# An antibody Fv on an oomycete dynein light chain: the interface, residue by residue

Dynein light chain target: MSKAVKKDDVTVGALRIVHKDSSKEMEDLIVNSATNALKAYYKGEKNHFTEVAQQIKKELEDANDGCWHVVVGKSFGSFVTHEVKKMVYFFLGQIGFLVFRHG
Starting Fv, heavy chain then light chain: VH: DVQLKQSGPGLVQPSQSLSITCTVSGFSLTDYGVHWVRQSPGKGLEWLGVIYWNGQKYYNAAFISRLTISKDNSKSQVFFKMNSLQANDTGIYYCGRENDVGPIEYWGQGTSVTVSS VL: DIQMTQTTSSLSASLGDRVTISCRASQDVYQILNWYQQKPDGTVKLLIYYADVLASGVPSRFSGSGSGTDYSLTISNLEQEDIATYFCQQLAGLPPTFGGGTKLEIK

Computed backbone of the complex, before any changes:
């Protein structure tokens, strides 16, 4: 992130979309699914981010065709192949989410 | 024991500047963002801006021309300065620390500001 | 900006009652919706975040619900200390925006 003119994320708040290749409809589904799953973690219903990722994957696969992949964590690097219009990388506060369909 | 304590003048004359210092304890300014919110009779609660752990700042567009937020990590202090106050800037000004997922979890006690003519 | 509307500005209820306060967003806020309590002395406290997650130290008689654009805060078994103004806030977009508040009084 540049200190100068580079636009910082214009959606500064809890939700910060870093990068996306998705329709608005797909983005809404992904963000809502991630929010639901993350809430379960903070309510104590889930104890590991793997469980958060699993819930998102299941919800998306129940609602859509294809194989979805989900990474959840405060810090990670990634380099992935994804289907056109089927990827969102975003944060809820300090928690990052990479969600995409491939295969 | 997270605390945010606010200081600053309560009475300001029109066209003058408001300065509030938010002194924090129980956490490091290098770990959390600190937000500013005000409450006024005419507009209710308004988010004014934030300074994050890395020093990045974001302002409500309505205030960006006259608002400066800064901090000193070593002194655990966040500074709020707003210029050119008018009567409709009368209200209560709060600083607050966000939690891991964004909401303001801990609030300062508030600084009551009256802009009198 | 995302507009947050609390259509009820003032509400009166009796001790022991169940009270529901409503909040509507002008667009989907993905349940990134918080509830704050402001006491008469001006102190502000986070009650609920992400629509229904109870903040630390908040009594279980407070609960939240909702999705999409429609959200609510419920206070069961109303107590004297619940006299306050309740504000919703969205954090899905910038700037974060608040509802106009609902003042709760005990009759």
């Amino acid at each position: 992130m540049s200190k100068a003119v580079k636009k910082d994320d214009v959606t500064v708040g809890a939700l910060r979309i870093v990068h996306k290749d998705s329709s608005k409809e797909m983005e809404d589904l992904i963000v809502n699914s991630a929010t639901n799953a993350l809430k379960a973690y903070y309510k104590g219903e889930k104890n590991h981010f793997t469980e958060v990722a699993q819930q998102i994957k299941k919800e998306l696969e129940d609602a859509n065709d294809g194989c979805w992949h989900v990474v959840v964590g405060k810090s990670f690097g990634s380099f992935v192949t994804h289907e056109v219009k089927k990827m969102v990388y975003f944060f809820l506060g300090q928690i990052g989410f990479l969600v995409f369909r491939h295969g | 024991d997270v605390q945010l304590k606010q200081s600053g003048p309560g009475l300001v004359q029109p066209s003058q500047s408001l300065s509030i210092t938010c002194t924090v304890s129980g956490f490091s300014l290098t770990d959390y963002g600190v937000h500013w919110v005000r409450q006024s009779p005419g507009k209710g609660l308004e988010w004014l801006g934030v300074i994050y752990w890395n020093g990045q700042k974001y302002y409500n567009a309505a205030f960006i021309s006259r608002l400066t937020i800064s901090k000193d990590n070593s002194k655990s202090q966040v500074f709020f300065k707003m210029n050119s106050l008018q009567a409709n800037d009368t209200g209560i000004y709060y600083c607050g620390r966000e939690n891991d997922v964004g909401p303001i979890e801990y609030w300062g006690q508030g600084t009551s500001v009256t802009v009198s003519s | 900006d995302i507009q947050m509307t609390q259509t009820t500005s003032s509400l009166s209820a009796s001790l022991g009652d169940r009270v529901t306060i409503s909040c509507r967003a002008s667009q989907d806020v993905y349940q990134i919706l918080n509830w704050y309590q402001q006491k008469p002395d001006g102190t502000v406290k986070l009650l609920i975040y992400y629509a229904d997650v109870l903040a630390s130290g908040v009594p279980s008689r407070f609960s939240g619900s909702g999705s999409g654009t429609d959200y609510s805060l419920t206070i069961s078994n109303l107590e004297q200390e619940d006299i306050a103004t309740y504000f919703c806030q969205q954090l899905a977009g910038l700037p974060p925006t608040f509802g106009g508040g609902t003042k709760l009084e005990i009759k």

Residues were numbered straight along each chain, without antibody numbering gaps. H: and L: marked the binder's chains; every other residue named belonged to the target. Both the structures and the binding outcomes were computed by models, and nothing here was measured in a lab.

## The site

Dynein light chains are small subunits of dynein motor complexes. The modelled epitope combined a helical face, running from Lys24 to Lys43, with loop residues Val12, Ala14, Lys74 and Gln94 and strand residue Leu15.

The light chain covered most of the helical face. L:Tyr30 packed on Leu15, Asp28 and Val31 and hydrogen-bonded to Lys24 and Asp28. L:Asp52 made salt bridges with Lys39 and Lys43, beside L:Tyr50 and L:Val53. On the loops, L:Leu91 paired backbone to backbone with Ala14 and Leu15, L:Leu94 packed on Val12, and H:Asp100 made a salt bridge with Lys74.

Each design below changed the template, meaning the best design so far.

## Light-chain CDR1 and CDR2 over the helical face

The first design carried L:p.Asp28Gln, in CDR-L1. The change was predicted to boost binding plainly, so it became the template. L:Asp28 had hydrogen-bonded to Asn32 but sat close to Asp28 of the target, a like charge. Glutamine kept only a slight contact with Asn32. The pose shifted, with L:Tyr50 now reaching Leu38 and L:Leu91 reaching Gly13. Removing the repulsion between two acids probably helped.

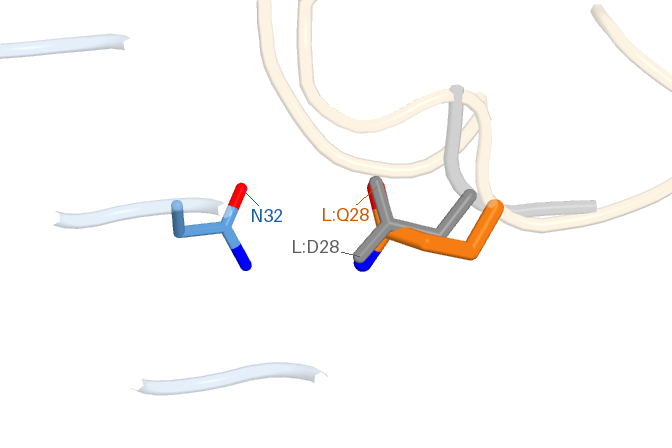
L:p.Asp28Gln near target Asn32, with the old side chain gray, the new one orange and the target blue. Here and below, any dashes link polar atoms that lie close in one sampled model; the description keeps to bonds found in a majority of the models.

Next came L:p.Tyr50Ser + L:p.Asp52Leu + L:p.Leu91Ile + L:p.Leu94Tyr, spread over CDR-L2 and CDR-L3. Together they were predicted to diminish binding greatly, and the template stayed. L:Tyr50 had packed on Thr35, Leu38 and Lys39, L:Asp52 had bridged Lys39 and Lys43, L:Leu91 had held Gly13 and Ala14, and L:Leu94 had packed on Val12. The model could not place the new complex reliably, so any replacement contacts were unknown. Losing the acid beside two lysines may have contributed, but this design could not separate the four changes.

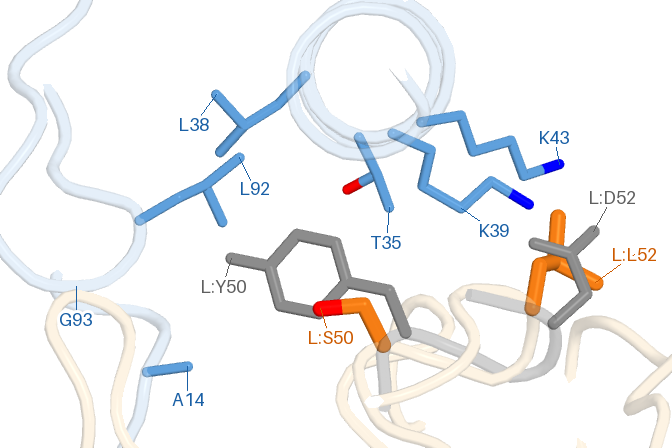
L:p.Tyr50Ser and L:p.Asp52Leu laid onto the earlier pose, with target Thr35, Leu38, Lys39 and Lys43 among the residues drawn.

L:p.Tyr30Glu changed the CDR-L1 tyrosine that packed on Leu15, Asp28 and Val31 and hydrogen-bonded to Lys24 and Asp28. It was expected to reduce affinity by a large margin, so the template was kept. No trustworthy placement emerged for the glutamate. The likeliest loss was the aromatic ring, which an acid cannot replace against Leu15 and Val31.

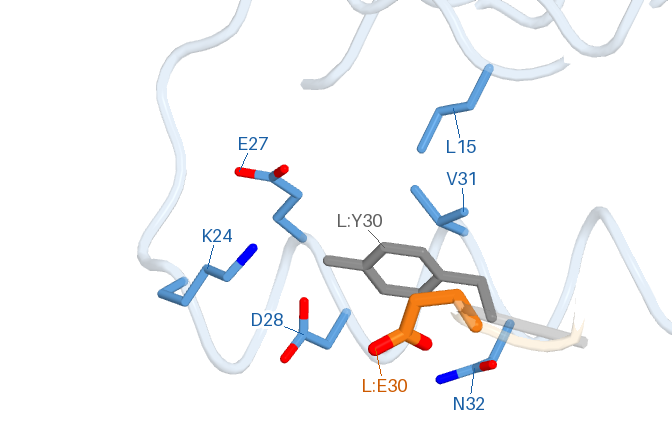
L:p.Tyr30Glu laid onto the earlier pose, with target Leu15, Lys24, Asp28 and Val31 among the residues drawn.

In CDR-L2, L:p.Val53Arg was tried. This, too, was predicted to diminish binding greatly, and the template did not move. L:Val53 had packed on Lys39 and Lys43; the arginine's own contacts could not be modelled with confidence. A positive side chain beside two lysines probably met repulsion where a small, neutral one had fitted.

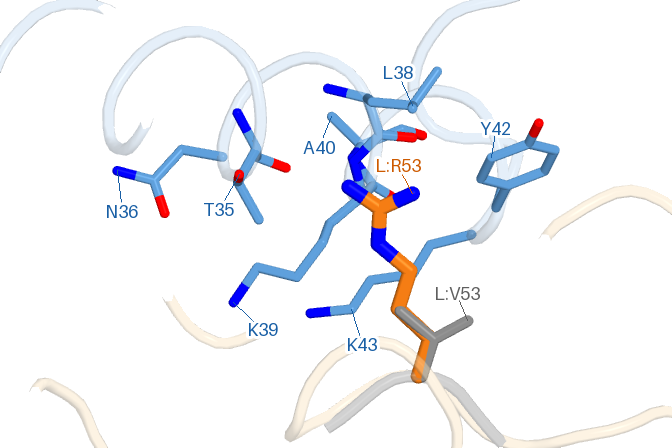
L:p.Val53Arg laid onto the earlier pose, with target Lys39, Tyr42 and Lys43 among the residues drawn.

## CDR-H3 and CDR-L3 beside the target's loops

H:p.Glu98Arg altered a CDR-H3 residue. The change was expected to reduce affinity severely, leaving the template as it was. H:Glu98 had shown no lasting contact with the target, and the arginine's position was uncertain. The contacts therefore offered no explanation.

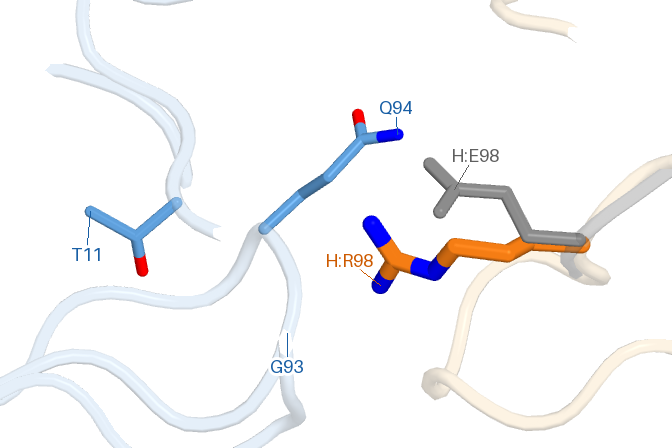
H:p.Glu98Arg laid onto the earlier pose, with target Thr11, Gly93 and Gln94.

The following design combined L:p.Gln28Ser + L:p.Tyr49Met + L:p.Tyr50Val + L:p.Ala92Val. It was predicted to diminish binding by a large amount and was not carried forward. L:Ser28 lost the faint touch on Asn32, L:Met49 still packed on Tyr42, and L:Val92 still made only a slight contact with Leu15. L:Val50 kept Lys39 but gave up Thr35 and Leu38, perhaps because valine is smaller than tyrosine. Elsewhere, L:Gln31 lost its hydrogen bond to Asn36, while H:Asp100 gained a salt bridge with Lys74. No single change could be blamed.

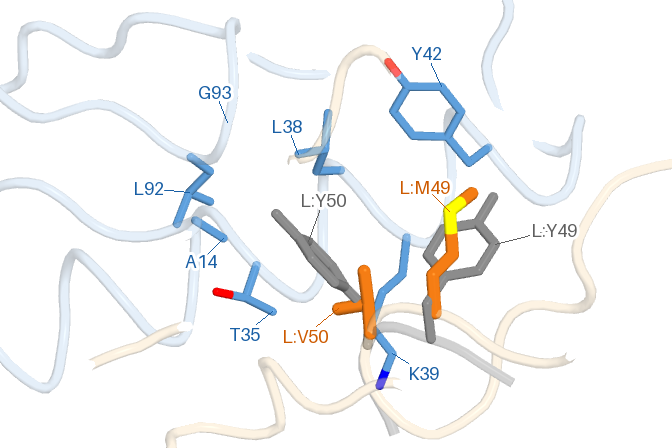
L:p.Tyr49Met and L:p.Tyr50Val, with target Thr35, Leu38, Lys39 and Tyr42 among the residues drawn.

L:p.Leu91Tyr was then tested alone in CDR-L3. It was expected to reduce affinity greatly, and the template held. Yet the listed contacts were identical: both leucine and tyrosine packed on Gly13 and paired backbone to backbone with Ala14. Those contacts did not explain the drop.

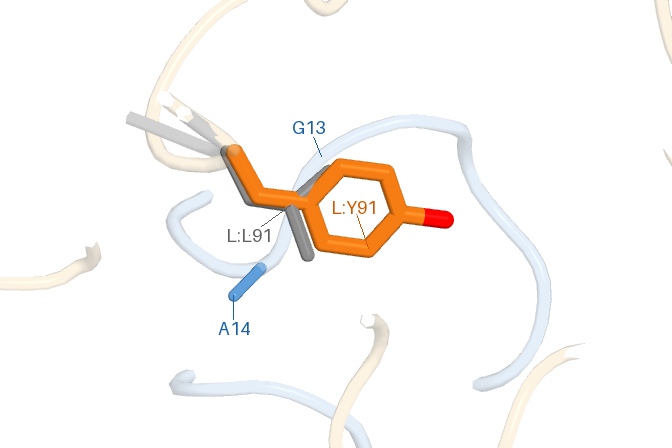
L:p.Leu91Tyr beside target Gly13 and Ala14.

That tyrosine returned in H:p.Asp100Glu + L:p.Ile32Pro + L:p.Leu91Tyr + L:p.Leu94Val. The set was predicted to diminish binding greatly, so the template remained. In it, H:Asp100 had made only slight contact with Gln94, L:Ile32 had packed on Leu15, L:Leu91 had held Gly13 and Ala14, and L:Leu94 had packed on Val12. None of the four replacements could be placed confidently. L:p.Leu91Tyr had been predicted to be harmful alone, so it may have contributed; the other shares were unresolved.

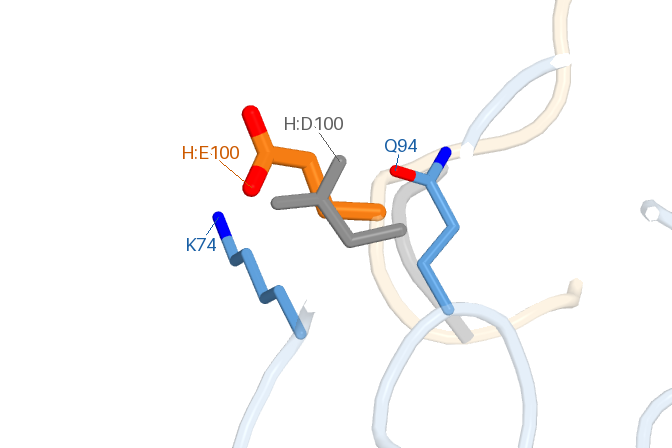
H:p.Asp100Glu laid onto the earlier pose, with target Lys74 and Gln94.

## CDR-L1 and CDR-L2 beside charged residues

L:p.Tyr30Arg put a positive charge where glutamate had been tried. It was expected to reduce affinity by a large margin, and the template was unchanged. The tyrosine's packing on Leu15, Asp28 and Val31 and its bonds to Lys24 and Asp28 had no dependable replacement in the model. As with glutamate, loss of the aromatic ring was a plausible cause.

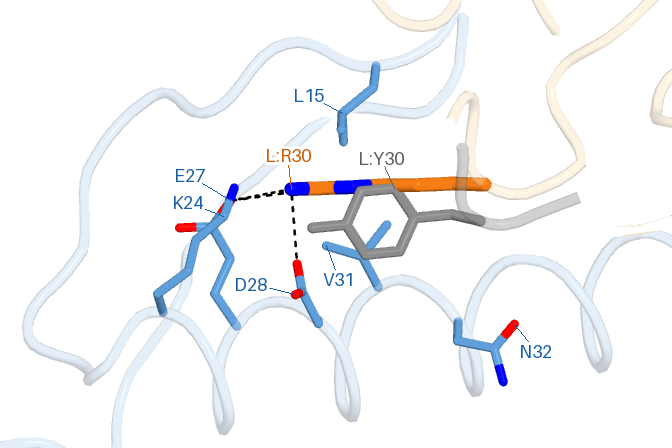
L:p.Tyr30Arg, with target Leu15, Lys24, Asp28 and Val31 among the residues drawn.

L:p.Asp52Leu isolated one change from the earlier CDR-L2 and CDR-L3 set. Alone, it was predicted to diminish binding greatly, and the previous template was retained. L:Asp52 had packed on Lys39 and bridged Lys39 and Lys43; leucine's placement was unreliable. Because leucine has no charge, it could not restore those salt bridges, which probably mattered.

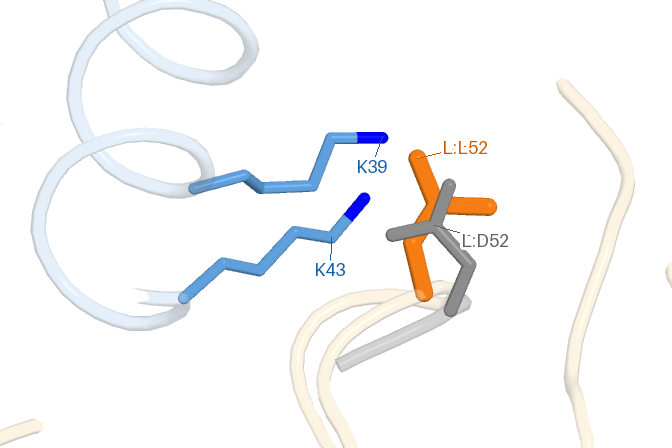
L:p.Asp52Leu laid onto the earlier pose, with target Lys39 and Lys43.

## Both chains around Leu15, Val12 and Gln94

In CDR-L3, L:p.Pro95Ser replaced a residue without a steady target contact. It was predicted to boost binding plainly and became the new template. The serine itself only grazed Val12, but the pose shifted. H:Asp100 regained its salt bridge with Lys74, and L:Leu94 packed on Thr11 and paired backbone to backbone with Val12. In exchange, H:Tyr52 lost its packing on Val10 and Thr11 and its side-chain hydrogen bond to the backbone of Thr11. The new polar and charged contacts may have outweighed that loss.

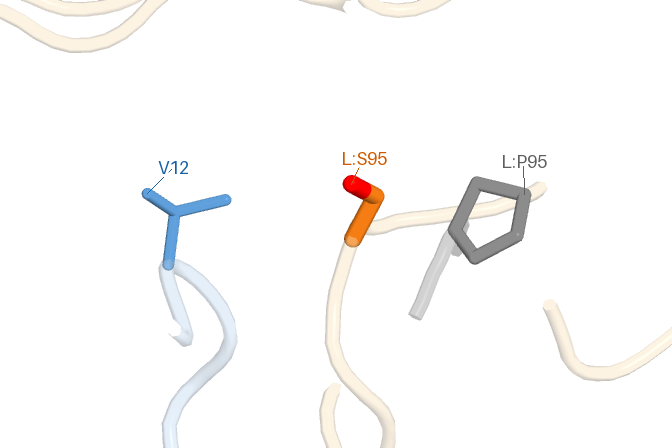
L:p.Pro95Ser beside target Val12.

On this template, H:p.Asp100Glu was tried in CDR-H3. It was expected to reduce affinity plainly, so the template stayed. Glutamate kept the salt bridge with Lys74 and the backbone pairing with Gln94, and added a hydrogen bond to Tyr42 and packing on Gln94. More contacts came with a worse prediction, which the contacts could not explain.

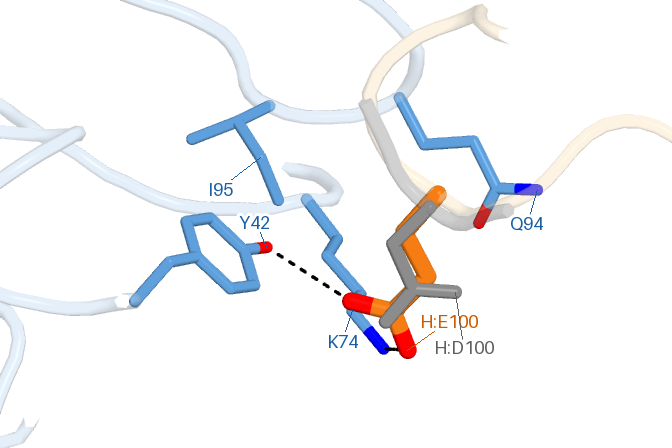
H:p.Asp100Glu with target Tyr42, Lys74, Gln94 and Ile95.

L:p.Tyr30Leu offered a greasy side chain at the CDR-L1 position already tested with both charges. It was predicted to diminish binding greatly, and the template carried on. The model gave leucine no settled position in place of tyrosine's contacts with Leu15, Lys24, Asp28 and Val31. Leucine is hydrophobic but has neither an aromatic ring nor a hydroxyl, so greasiness alone was probably insufficient.

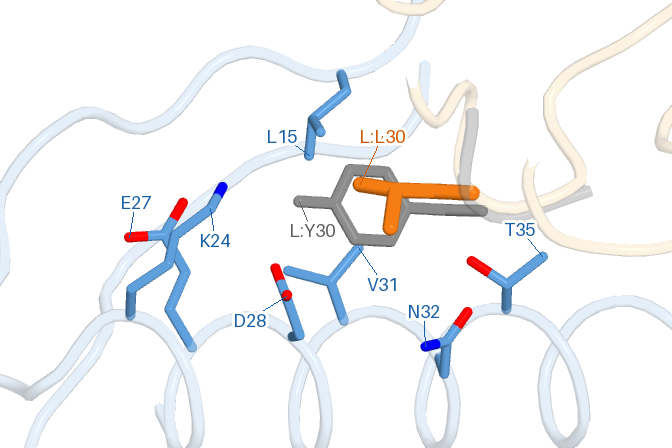
L:p.Tyr30Leu laid onto the earlier pose, with target Leu15, Lys24, Asp28 and Val31 among the residues drawn.

Nearby, L:p.Ile32His altered a side chain that packed on Leu15 and Leu92. The change was expected to reduce affinity greatly and was dropped. Histidine could not be positioned with confidence. Its more polar ring was probably a poor match for two leucines.

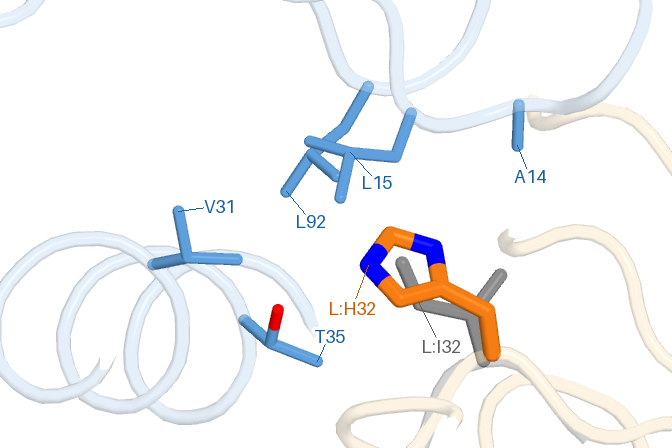
L:p.Ile32His laid onto the earlier pose, with target Leu15, Val31 and Leu92 among the residues drawn.

L:p.Ala92Leu enlarged a CDR-L3 residue that had only touched Leu15 lightly. It was predicted to diminish binding by a large amount, and the template survived. The leucine did pack on Leu15, but L:Tyr30 and L:Ile32 both lost their packing there. H:Tyr58 exchanged Val10 for Thr11, and the backbone of L:Tyr50 gained a hydrogen bond to Lys39. The bulkier side chain probably crowded out its neighbors.

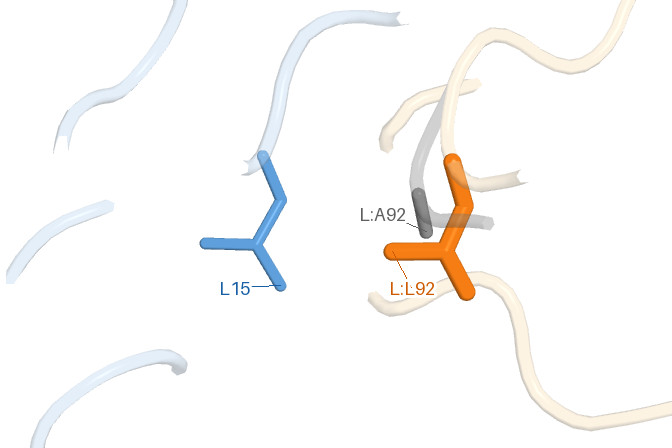
L:p.Ala92Leu beside target Leu15.

Another design joined H:p.Tyr52Glu + H:p.Trp53Arg + H:p.Asp100Glu + L:p.Leu94Thr. The combination was predicted to boost binding plainly and replaced the template. H:Glu52 lost a slight touch on Val12. H:Arg53 kept the packing on Gln94 and added a hydrogen bond. H:Glu100 kept Lys74 and Gln94 and gained contact with Tyr42, while L:Thr94 lost packing on Thr11 but kept its backbone pairing with Val12. Since H:p.Asp100Glu alone had been predicted to hurt on this same template, the gain depended on at least one partner; which one was unresolved.

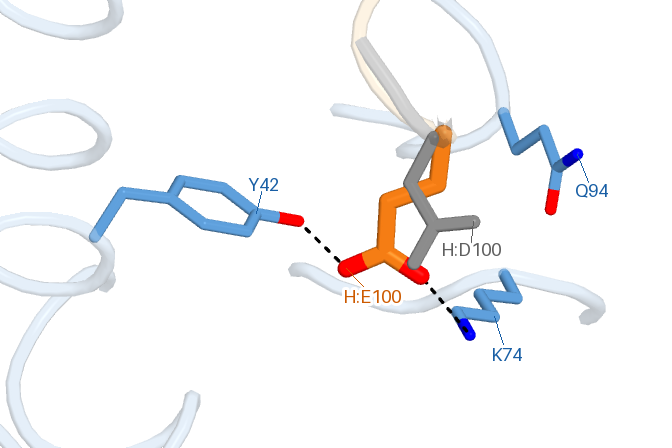
H:p.Asp100Glu with target Tyr42, Lys74 and Gln94.

That four-change design finished as the overall best, with predicted binding far better than the starting Fv's and a confidently modelled interface.

Final Fv, heavy chain then light chain: VH: DVQLKQSGPGLVQPSQSLSITCTVSGFSLTDYGVHWVRQSPGKGLEWLGVIERNGQKYYNAAFISRLTISKDNSKSQVFFKMNSLQANDTGIYYCGRENEVGPIEYWGQGTSVTVSS VL: DIQMTQTTSSLSASLGDRVTISCRASQQVYQILNWYQQKPDGTVKLLIYYADVLASGVPSRFSGSGSGTDYSLTISNLEQEDIATYFCQQLAGTSPTFGGGTKLEIK

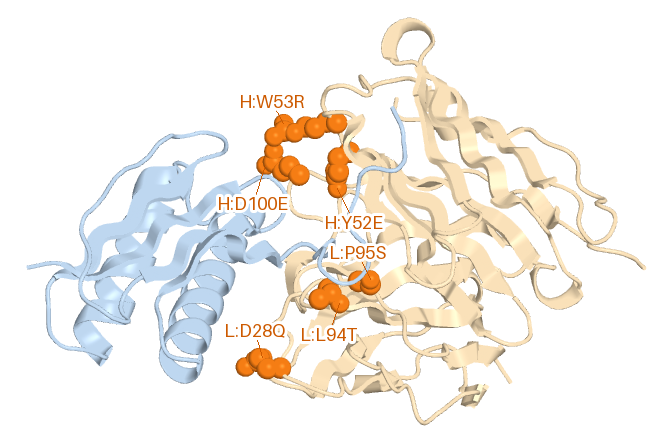
The whole final complex, with the target pale blue, the binder pale orange and the side chains that differ from the start as orange spheres.

## What this target wants from a binder

The predictions favored a light chain that kept its grip on the helical face. L:30 needed tyrosine: acidic, basic and aliphatic replacements were all expected to cost much affinity. L:52 favored an acid facing Lys39 and Lys43, and L:53 a small, neutral side chain rather than another positive charge. Near the target's Asp28, neutral glutamine at L:28 was predicted to beat aspartate.

Around Leu15, the predictions favored isoleucine at L:32 and small alanine at L:92, where added bulk cost neighboring contacts. L:91 favored leucine over tyrosine, and H:98 glutamate over arginine, though contacts explained neither. Serine at L:95 was favored over proline, alongside a shifted pose.

Other lessons were less certain. Tyrosine at L:50 looked useful, but its replacements were tested only in groups. An acid at H:100 suited Lys74, with the choice between aspartate and glutamate depending on the surrounding changes. Arginine at H:53 and threonine at L:94 appeared in the best design, but neither had been tested alone. Overall, the predictions advised against spending the light chain's aromatic and charged anchors to gain a few extra contacts elsewhere.